# Fitting a minibinder to a ClbS/DfsB four-helix bundle

The surface covered by this binder lay mostly along one helix near the target's N-terminus, where aromatic side chains sat beside polar and acidic ones. The target was a ClbS/DfsB family four-helix bundle protein from Bacillota, possibly a single domain, and the binder had 73 residues.

Target sequence: MARPTTKQDLIQTANETYFKLIQMIDTMHEDLLNKPFSFSVEKEKGAHWARDKNVRDVIAHLYEWHQLLIHWIESNQKGEDKPFLLDGYNWKNYGSMNQMFWEKHQSTSLDDALSNLKNTHLHIMNCVEDFSNDALFSKGVFSWTKGSTLGSYIVSSTSSHYEWAYKKIKKHVKSNQT

Starting binder: MSRREVIAFYLSLPRSDRKRLIEILRAVRATGYSDDDAIDYMRRAFADSSELSRLSPSELISLIRFLLSRIEE

Modelled complex:
Amino acid sequence: MARPTTKQDLIQTANETYFKLIQMIDTMHEDLLNKPFSFSVEKEKGAHWARDKNVRDVIAHLYEWHQLLIHWIESNQKGEDKPFLLDGYNWKNYGSMNQMFWEKHQSTSLDDALSNLKNTHLHIMNCVEDFSNDALFSKGVFSWTKGSTLGSYIVSSTSSHYEWAYKKIKKHVKSNQT
Amino acid sequence: MSRREVIAFYLSLPRSDRKRLIEILRAVRATGYSDDDAIDYMRRAFADSSELSRLSPSELISLIRFLLSRIEE
Repeated sequence: MARPTTKQDLIQTANETYFKLIQMIDTMHEDLLNKPFSFSVEKEKGAHWARDKNVRDVIAHLYEWHQLLIHWIESNQKGEDKPFLLDGYNWKNYGSMNQMFWEKHQSTSLDDALSNLKNTHLHIMNCVEDFSNDALFSKGVFSWTKGSTLGSYIVSSTSSHYEWAYKKIKKHVKSNQT
Repeated sequence: MSRREVIAFYLSLPRSDRKRLIEILRAVRATGYSDDDAIDYMRRAFADSSELSRLSPSELISLIRFLLSRIEE
């Protein structure tokens, strides 16, 4: 699916990719939902293949990036001039931040992870409604988005991230067929 | 119902109802129910659901058709 470049497409694509992810989870047998990933990751690129051990880990990861986004928007709307990533992290070392998120959720149930994700998805959609199309997708509207747009940050934590999650969980589903 | 309305409706349901709906839709696909038979089956299966009970026959058919097109085997 093409990356959204308008407010209408952002909202539509975020809800459609969220629906696709949730519907896949709804159709999975409970045994499979709770089963650790068994597919080989030795040849896979990206640290997330070694990090995420089950469906809950994937869902909790999405939730944590929603929280980063929400905090970042709300802080900067108050004039606090905050960076997107947590203190001590940057775009070169954020893998350690992701590992901390993973460790944080080892006691979180899948049901709680799904409930948390639902709440932050809805929060983000309500937040998006308060911005105009130009505020979301025109360059230079907000100093805190640097050389990007607010819409692009939101897409990265919603539809793009939901597609990543869908593909990973689908691999789990496929590896447990036949 | 529009595509957006169907998605919003599905996501508003409790997860237990969404799972029941998936099972019923698979049965509808496997059996090849007519639209009228599918509506009748849905009405009986979800008589206890306030959300699904409020849908008109045409809304139920929109829901059934959209979700069937999205459910893979």

All structures and binding changes here were computed, not measured. Each mutant was built from, and compared with, the best design so far, called the working design.

## Around the target's Asp26 and Thr27

The R15E substitution was predicted to weaken binding. Arg15, on binder helix 2, had formed salt bridges with the target's Asp26, Glu30 and Asp111 and rested against Leu114. The mutant could not be placed reliably, plausibly because glutamate brought negative charge to an acidic patch.

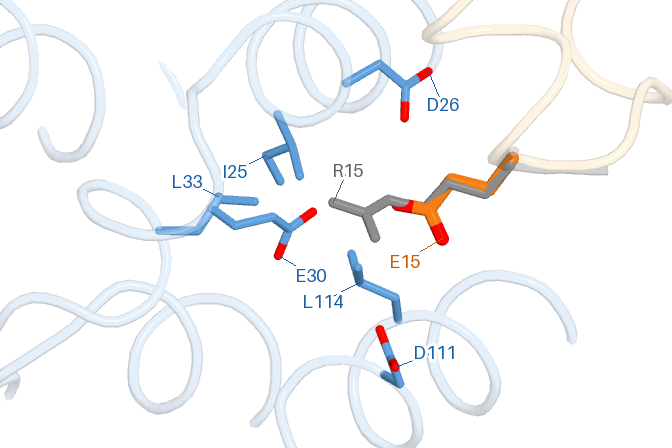
R15E overlaid on the earlier pose near target Asp26, Glu30 and Asp111, with the old side chain gray, the new one orange and target residues blue. Here and below, any dashes link polar atoms that lie close in one sampled model; the text counts only contacts that most of the models share.

In the I22V, E59R, R70Q mutant, the modelled interaction was about the same. Val22 on helix 2 still met the target's Thr27, Gln70 on helix 4 still met Phe19, and position 59 made no lasting contact either way. The binder's Arg15 lost its salt bridge to Asp26 at no apparent cost. None of the three was kept.

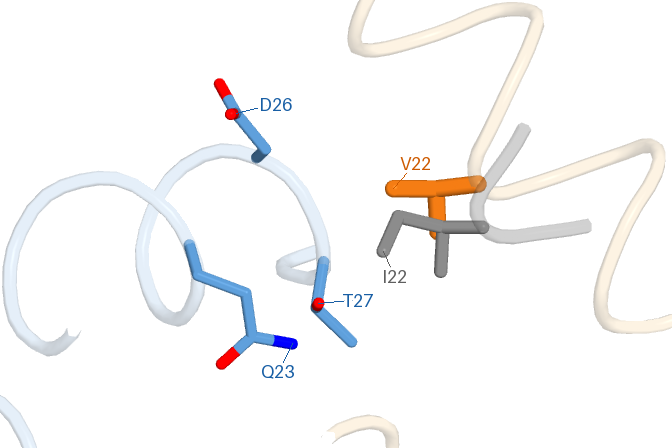
I22V beside target Gln23, Asp26 and Thr27.

The Y10Q change hurt predicted binding. Tyr10, on binder helix 1, had lain against the target's Phe19 and Gln23 while hydrogen bonding to Asp26. Glutamine can donate hydrogen bonds but lacks the broad ring, which may be why its placement on the target was uncertain.

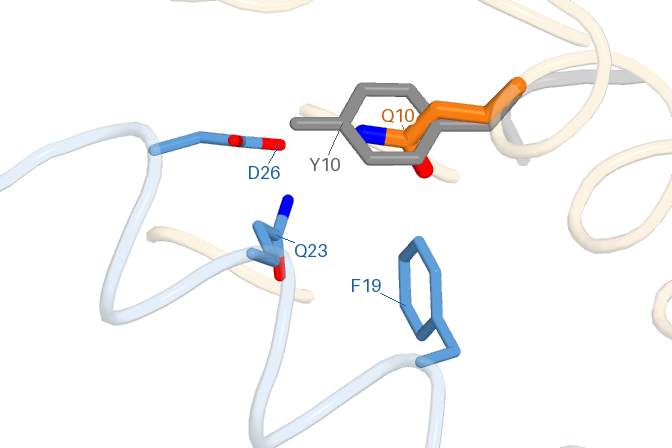
Y10Q overlaid on the earlier pose near target Phe19, Gln23 and Asp26.

The short version for R4L, I22M and Y41R together: likely much better binding. Long, flexible Met22 lay against the target's Gln23 and Asp26, where isoleucine had met Thr27. Leu4 on helix 1 only grazed Gln12 and Glu16, much as arginine had grazed Gln8, and position 41 on helix 3 stayed out of steady contact.

Elsewhere, the binder's Arg26 settled against Thr27, and the backbones of its Leu11 and Leu67 gained hydrogen bonds to Lys118 and Gln23, respectively. The binder may have seated more snugly, though no single substitution could be credited. This became the working design.

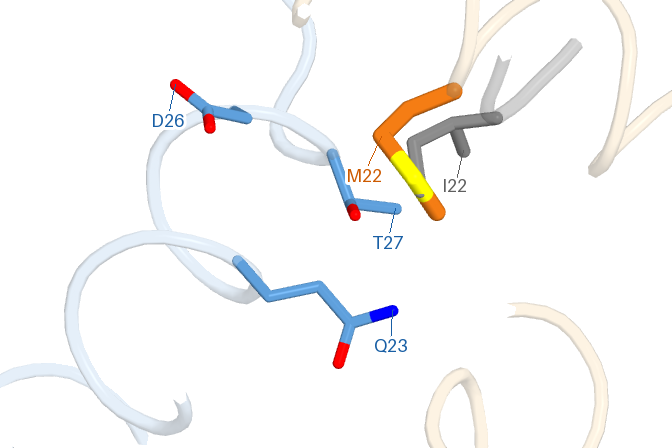
I22M beside target Gln23, Asp26 and Thr27.

## The binder's loops

The I71M mutant was expected to gain affinity. In the binder's C-terminal tail, isoleucine had just brushed the target's Gln23, and methionine brushed Thr27 as well. Extra reach may have helped, but such light contacts explained little. Met71 was carried forward.

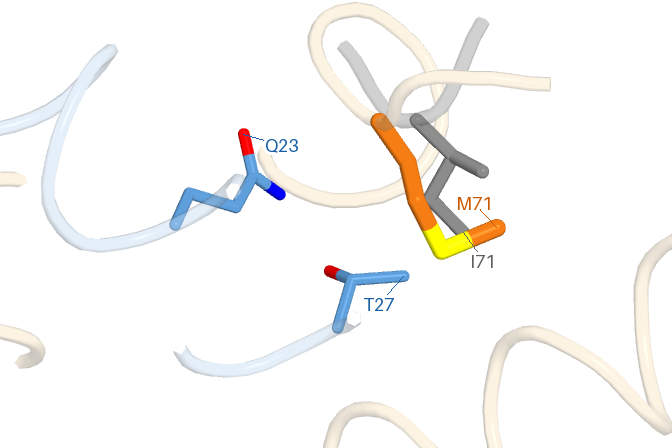
I71M near target Gln23 and Thr27.

The P14E mutant was about level with the working design in predicted binding. Neither residue, in the loop before helix 2, held a contact with the target. The binder's Tyr10 regained contact with Gln23, while its Leu11 and Glu72 lost their links to Lys118 and Lys170. Pro14 stayed.

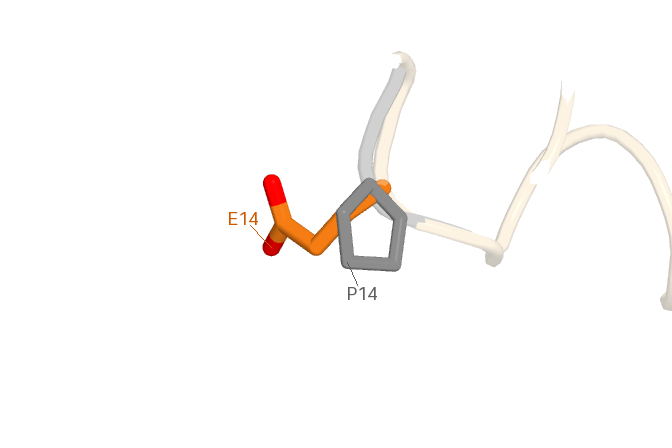
P14E, with no target residue close enough to draw.

## Around the target's Phe19

Together, R3A, Y10F and R26E were predicted to weaken binding sharply. Ala3 on helix 1 gave up a salt bridge to the target's Glu16. Phe10 lay against Phe19 and Gln23 but had no hydroxyl for Asp26. On helix 2, Glu26 scarcely reached Thr27, whose backbone arginine had hydrogen bonded. Any of these lost polar contacts could have contributed.

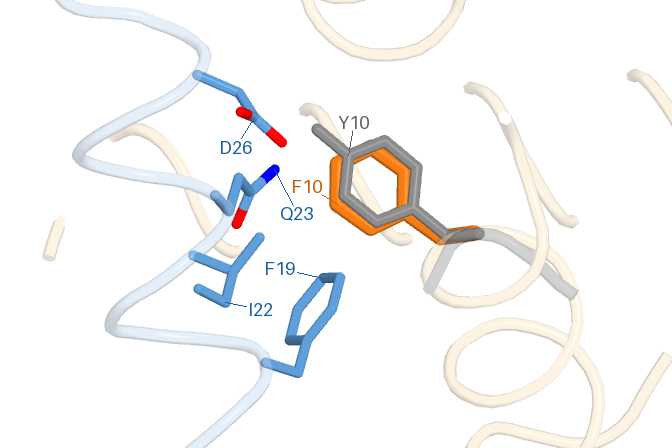
Y10F among target Phe19, Ile22, Gln23 and Asp26.

In the Y10M mutant, the modelled interaction was greatly weakened, and no dependable pose emerged. Methionine offered neither a ring for the target's Phe19 nor a hydroxyl for Asp26. Alongside the glutamine and phenylalanine mutants, this suggested that the position needed both.

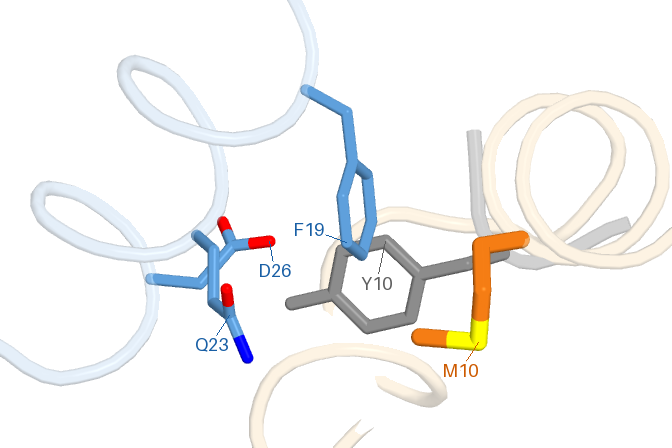
Y10M near target Phe19, Gln23 and Asp26.

The combined L4T, L11A and R26Y change badly hurt predicted binding. Leu11 on helix 1 had nestled against the target's Tyr18, Phe19 and Ile22, whereas alanine only skimmed Tyr18 and Lys118. Thr4 lost a faint contact with Gln12, and Tyr26 kept touching Thr27 without the hydrogen bond.

New contacts elsewhere, including a salt bridge from binder Arg70 to target Glu16, did not compensate. Lost hydrophobic packing at position 11 was a plausible cause, but it was not tested alone.

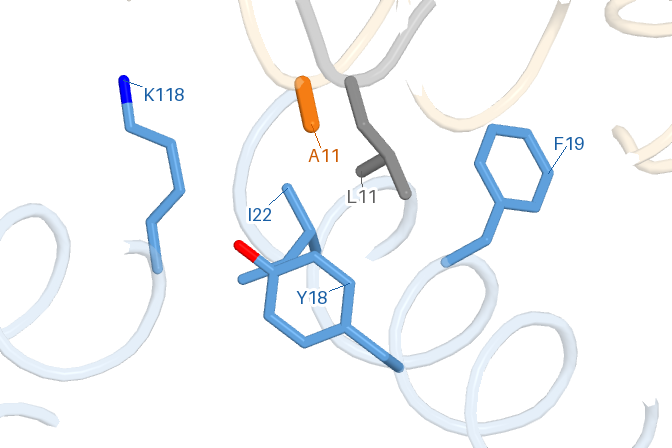
L11A facing target Tyr18, Phe19, Ile22 and Lys118.

The short version for F66A: likely much worse binding. Phe66 on helix 4 had pressed against the target's Phe19, which alanine could not reach. The binder's Leu11 and Glu72 also lost their polar links. The large ring probably helped bury Phe19, and may have braced the binder's own helices.

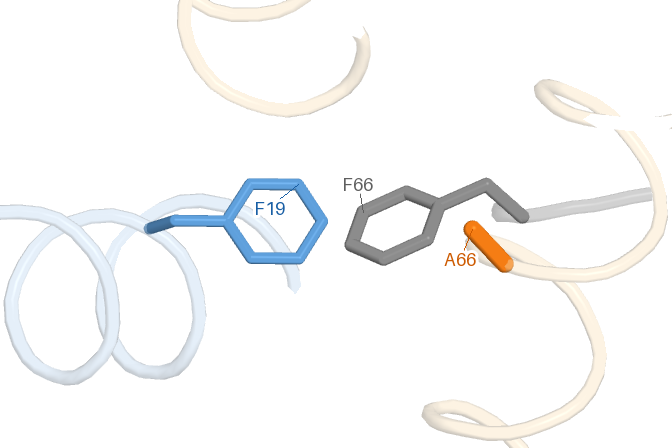
F66A opposite target Phe19.

## Helix 2 and the acidic patch

The R15H mutant was expected to lose affinity. Histidine made only glancing contact with the target's Asp26, Asp111 and Leu114, where arginine had formed salt bridges and packed. Shorter and mostly neutral, it suggested, as glutamate had, that this site preferred a long, positive side chain.

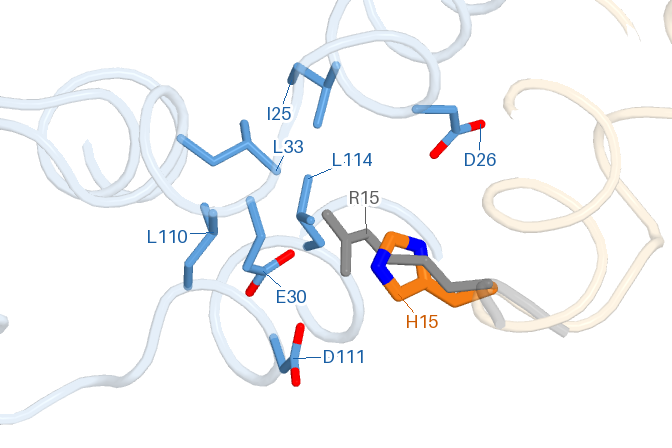
R15H near target Asp26, Glu30, Asp111 and Leu114.

The I7L, K19R, R26K mutant was a weaker predicted binder than the working design. Leu7 on helix 1 added the target's Asn15 to its contacts with Glu16 and Phe19, and Lys26 preserved arginine's hold on Thr27. Arg19 on helix 2 traded lysine's salt bridge with Glu30 for hydrogen bonds to the backbone of Ile25, Asp26 and Met28.

The binder's Arg15 also lost its bridge to Asp26, though that had been tolerated before. Poorer charge pairing may have mattered, but the substitutions could not be separated.

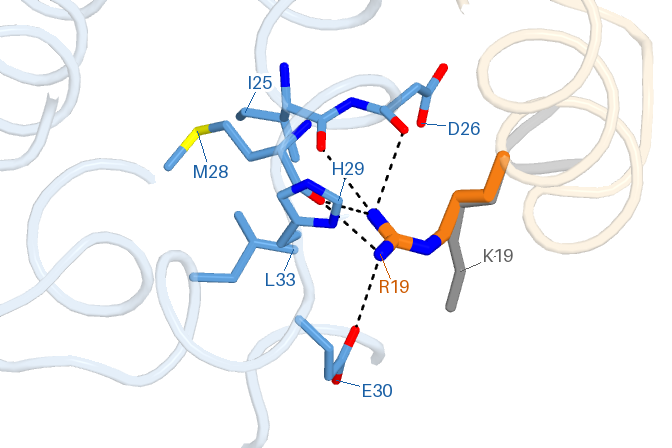
K19R near target Ile25, Asp26, Met28 and Glu30.

## The rim of the interface

The E72I substitution was predicted to strengthen binding. In the binder's tail, glutamate had made a hydrogen bond to the target's Tyr166 and a salt bridge to Lys170. Isoleucine instead tucked against Met24, Thr27 and Val173. Covering this largely nonpolar patch was probably worth more than polar pairs that compete with water. The binder's Leu11 lost its backbone bond to Lys118, so that bond appeared dispensable. Ile72 joined the working design.

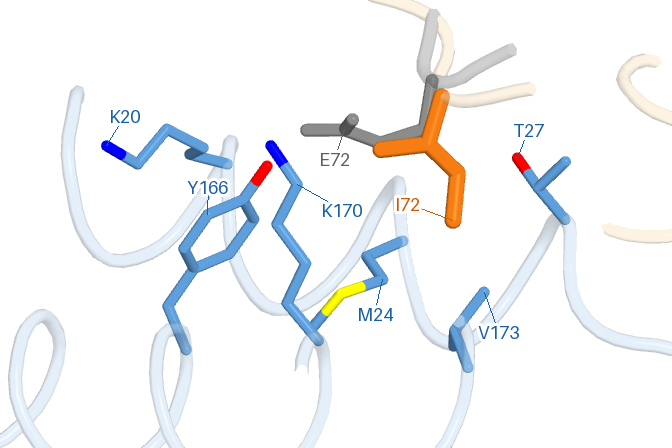
E72I among target Met24, Thr27, Tyr166, Lys170 and Val173.

In the S16P mutant, the modelled interaction was essentially preserved. Neither residue engaged the target, and proline is often tolerated near the start of a helix, as here in helix 2. Ser16 stayed.

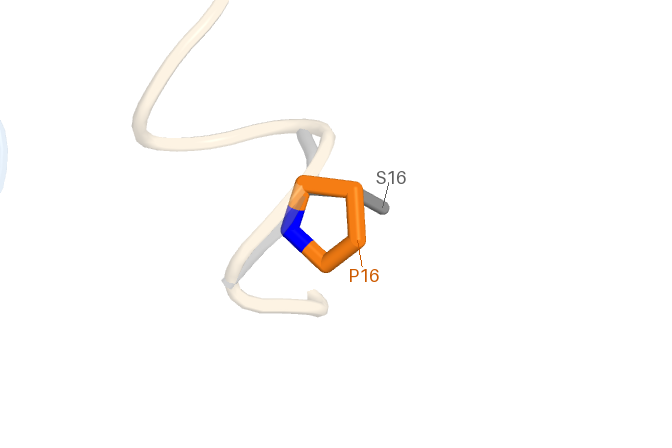
S16P, with no target residue close enough to draw.

The R70Q change, now alone, was roughly neutral for predicted binding. Glutamine rested on the target's Phe19 as arginine had, suggesting that the side chain's carbon stretch mattered more than its charge. The binder's Ile72 also picked up a contact with Lys170. Arg70 stayed.

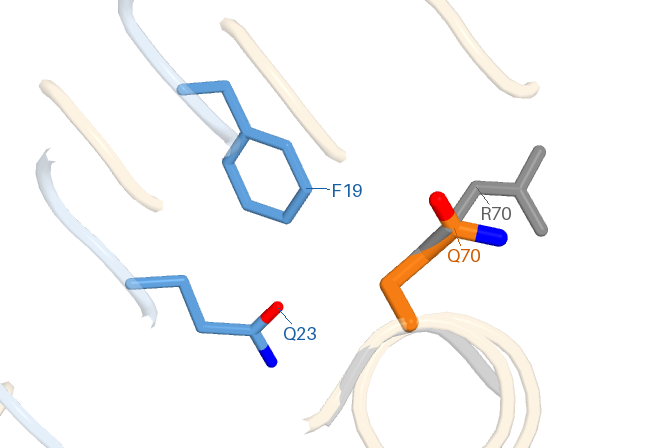
R70Q beside target Phe19 and Gln23.

## What this surface wants

The best design carried R4L, I22M, Y41R, I71M and E72I, and was predicted to bind far better than the start, with a confidently modelled interface.

Final binder: MSRLEVIAFYLSLPRSDRKRLMEILRAVRATGYSDDDAIDRMRRAFADSSELSRLSPSELISLIRFLLSRMIE

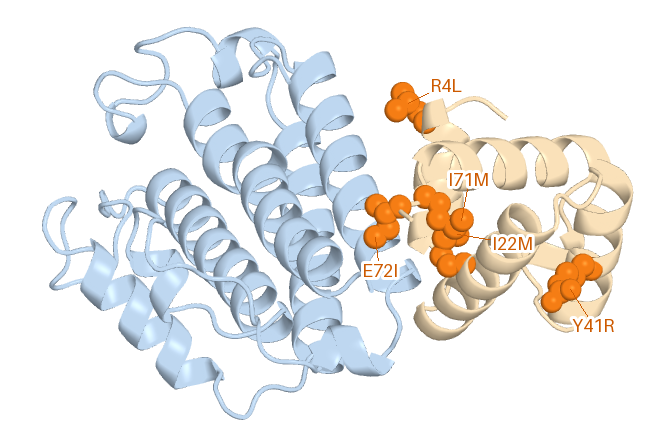
The final complex, with the target pale blue, the binder pale orange and side chains that differ from the start as orange spheres.

The predictions favored large side chains around the target's Phe19: phenylalanine at binder position 66, tyrosine at 10, which also reached Asp26, and probably leucine at 11. They favored arginine at 15 for the acidic patch of Asp26, Glu30 and Asp111. In the tail, they favored methionine at 71 and isoleucine at 72, against the target's Thr27 and its nonpolar neighbors.

Methionine at binder position 22 and the retention of Arg3, Lys19 and Arg26 were supported only by combined substitutions, while positions 14, 16 and 70 tolerated the replacements tried. The predictions argued against shrinking the binder's Phe66, replacing its Tyr10, or facing the acidic patch with a negative or short, neutral side chain at 15.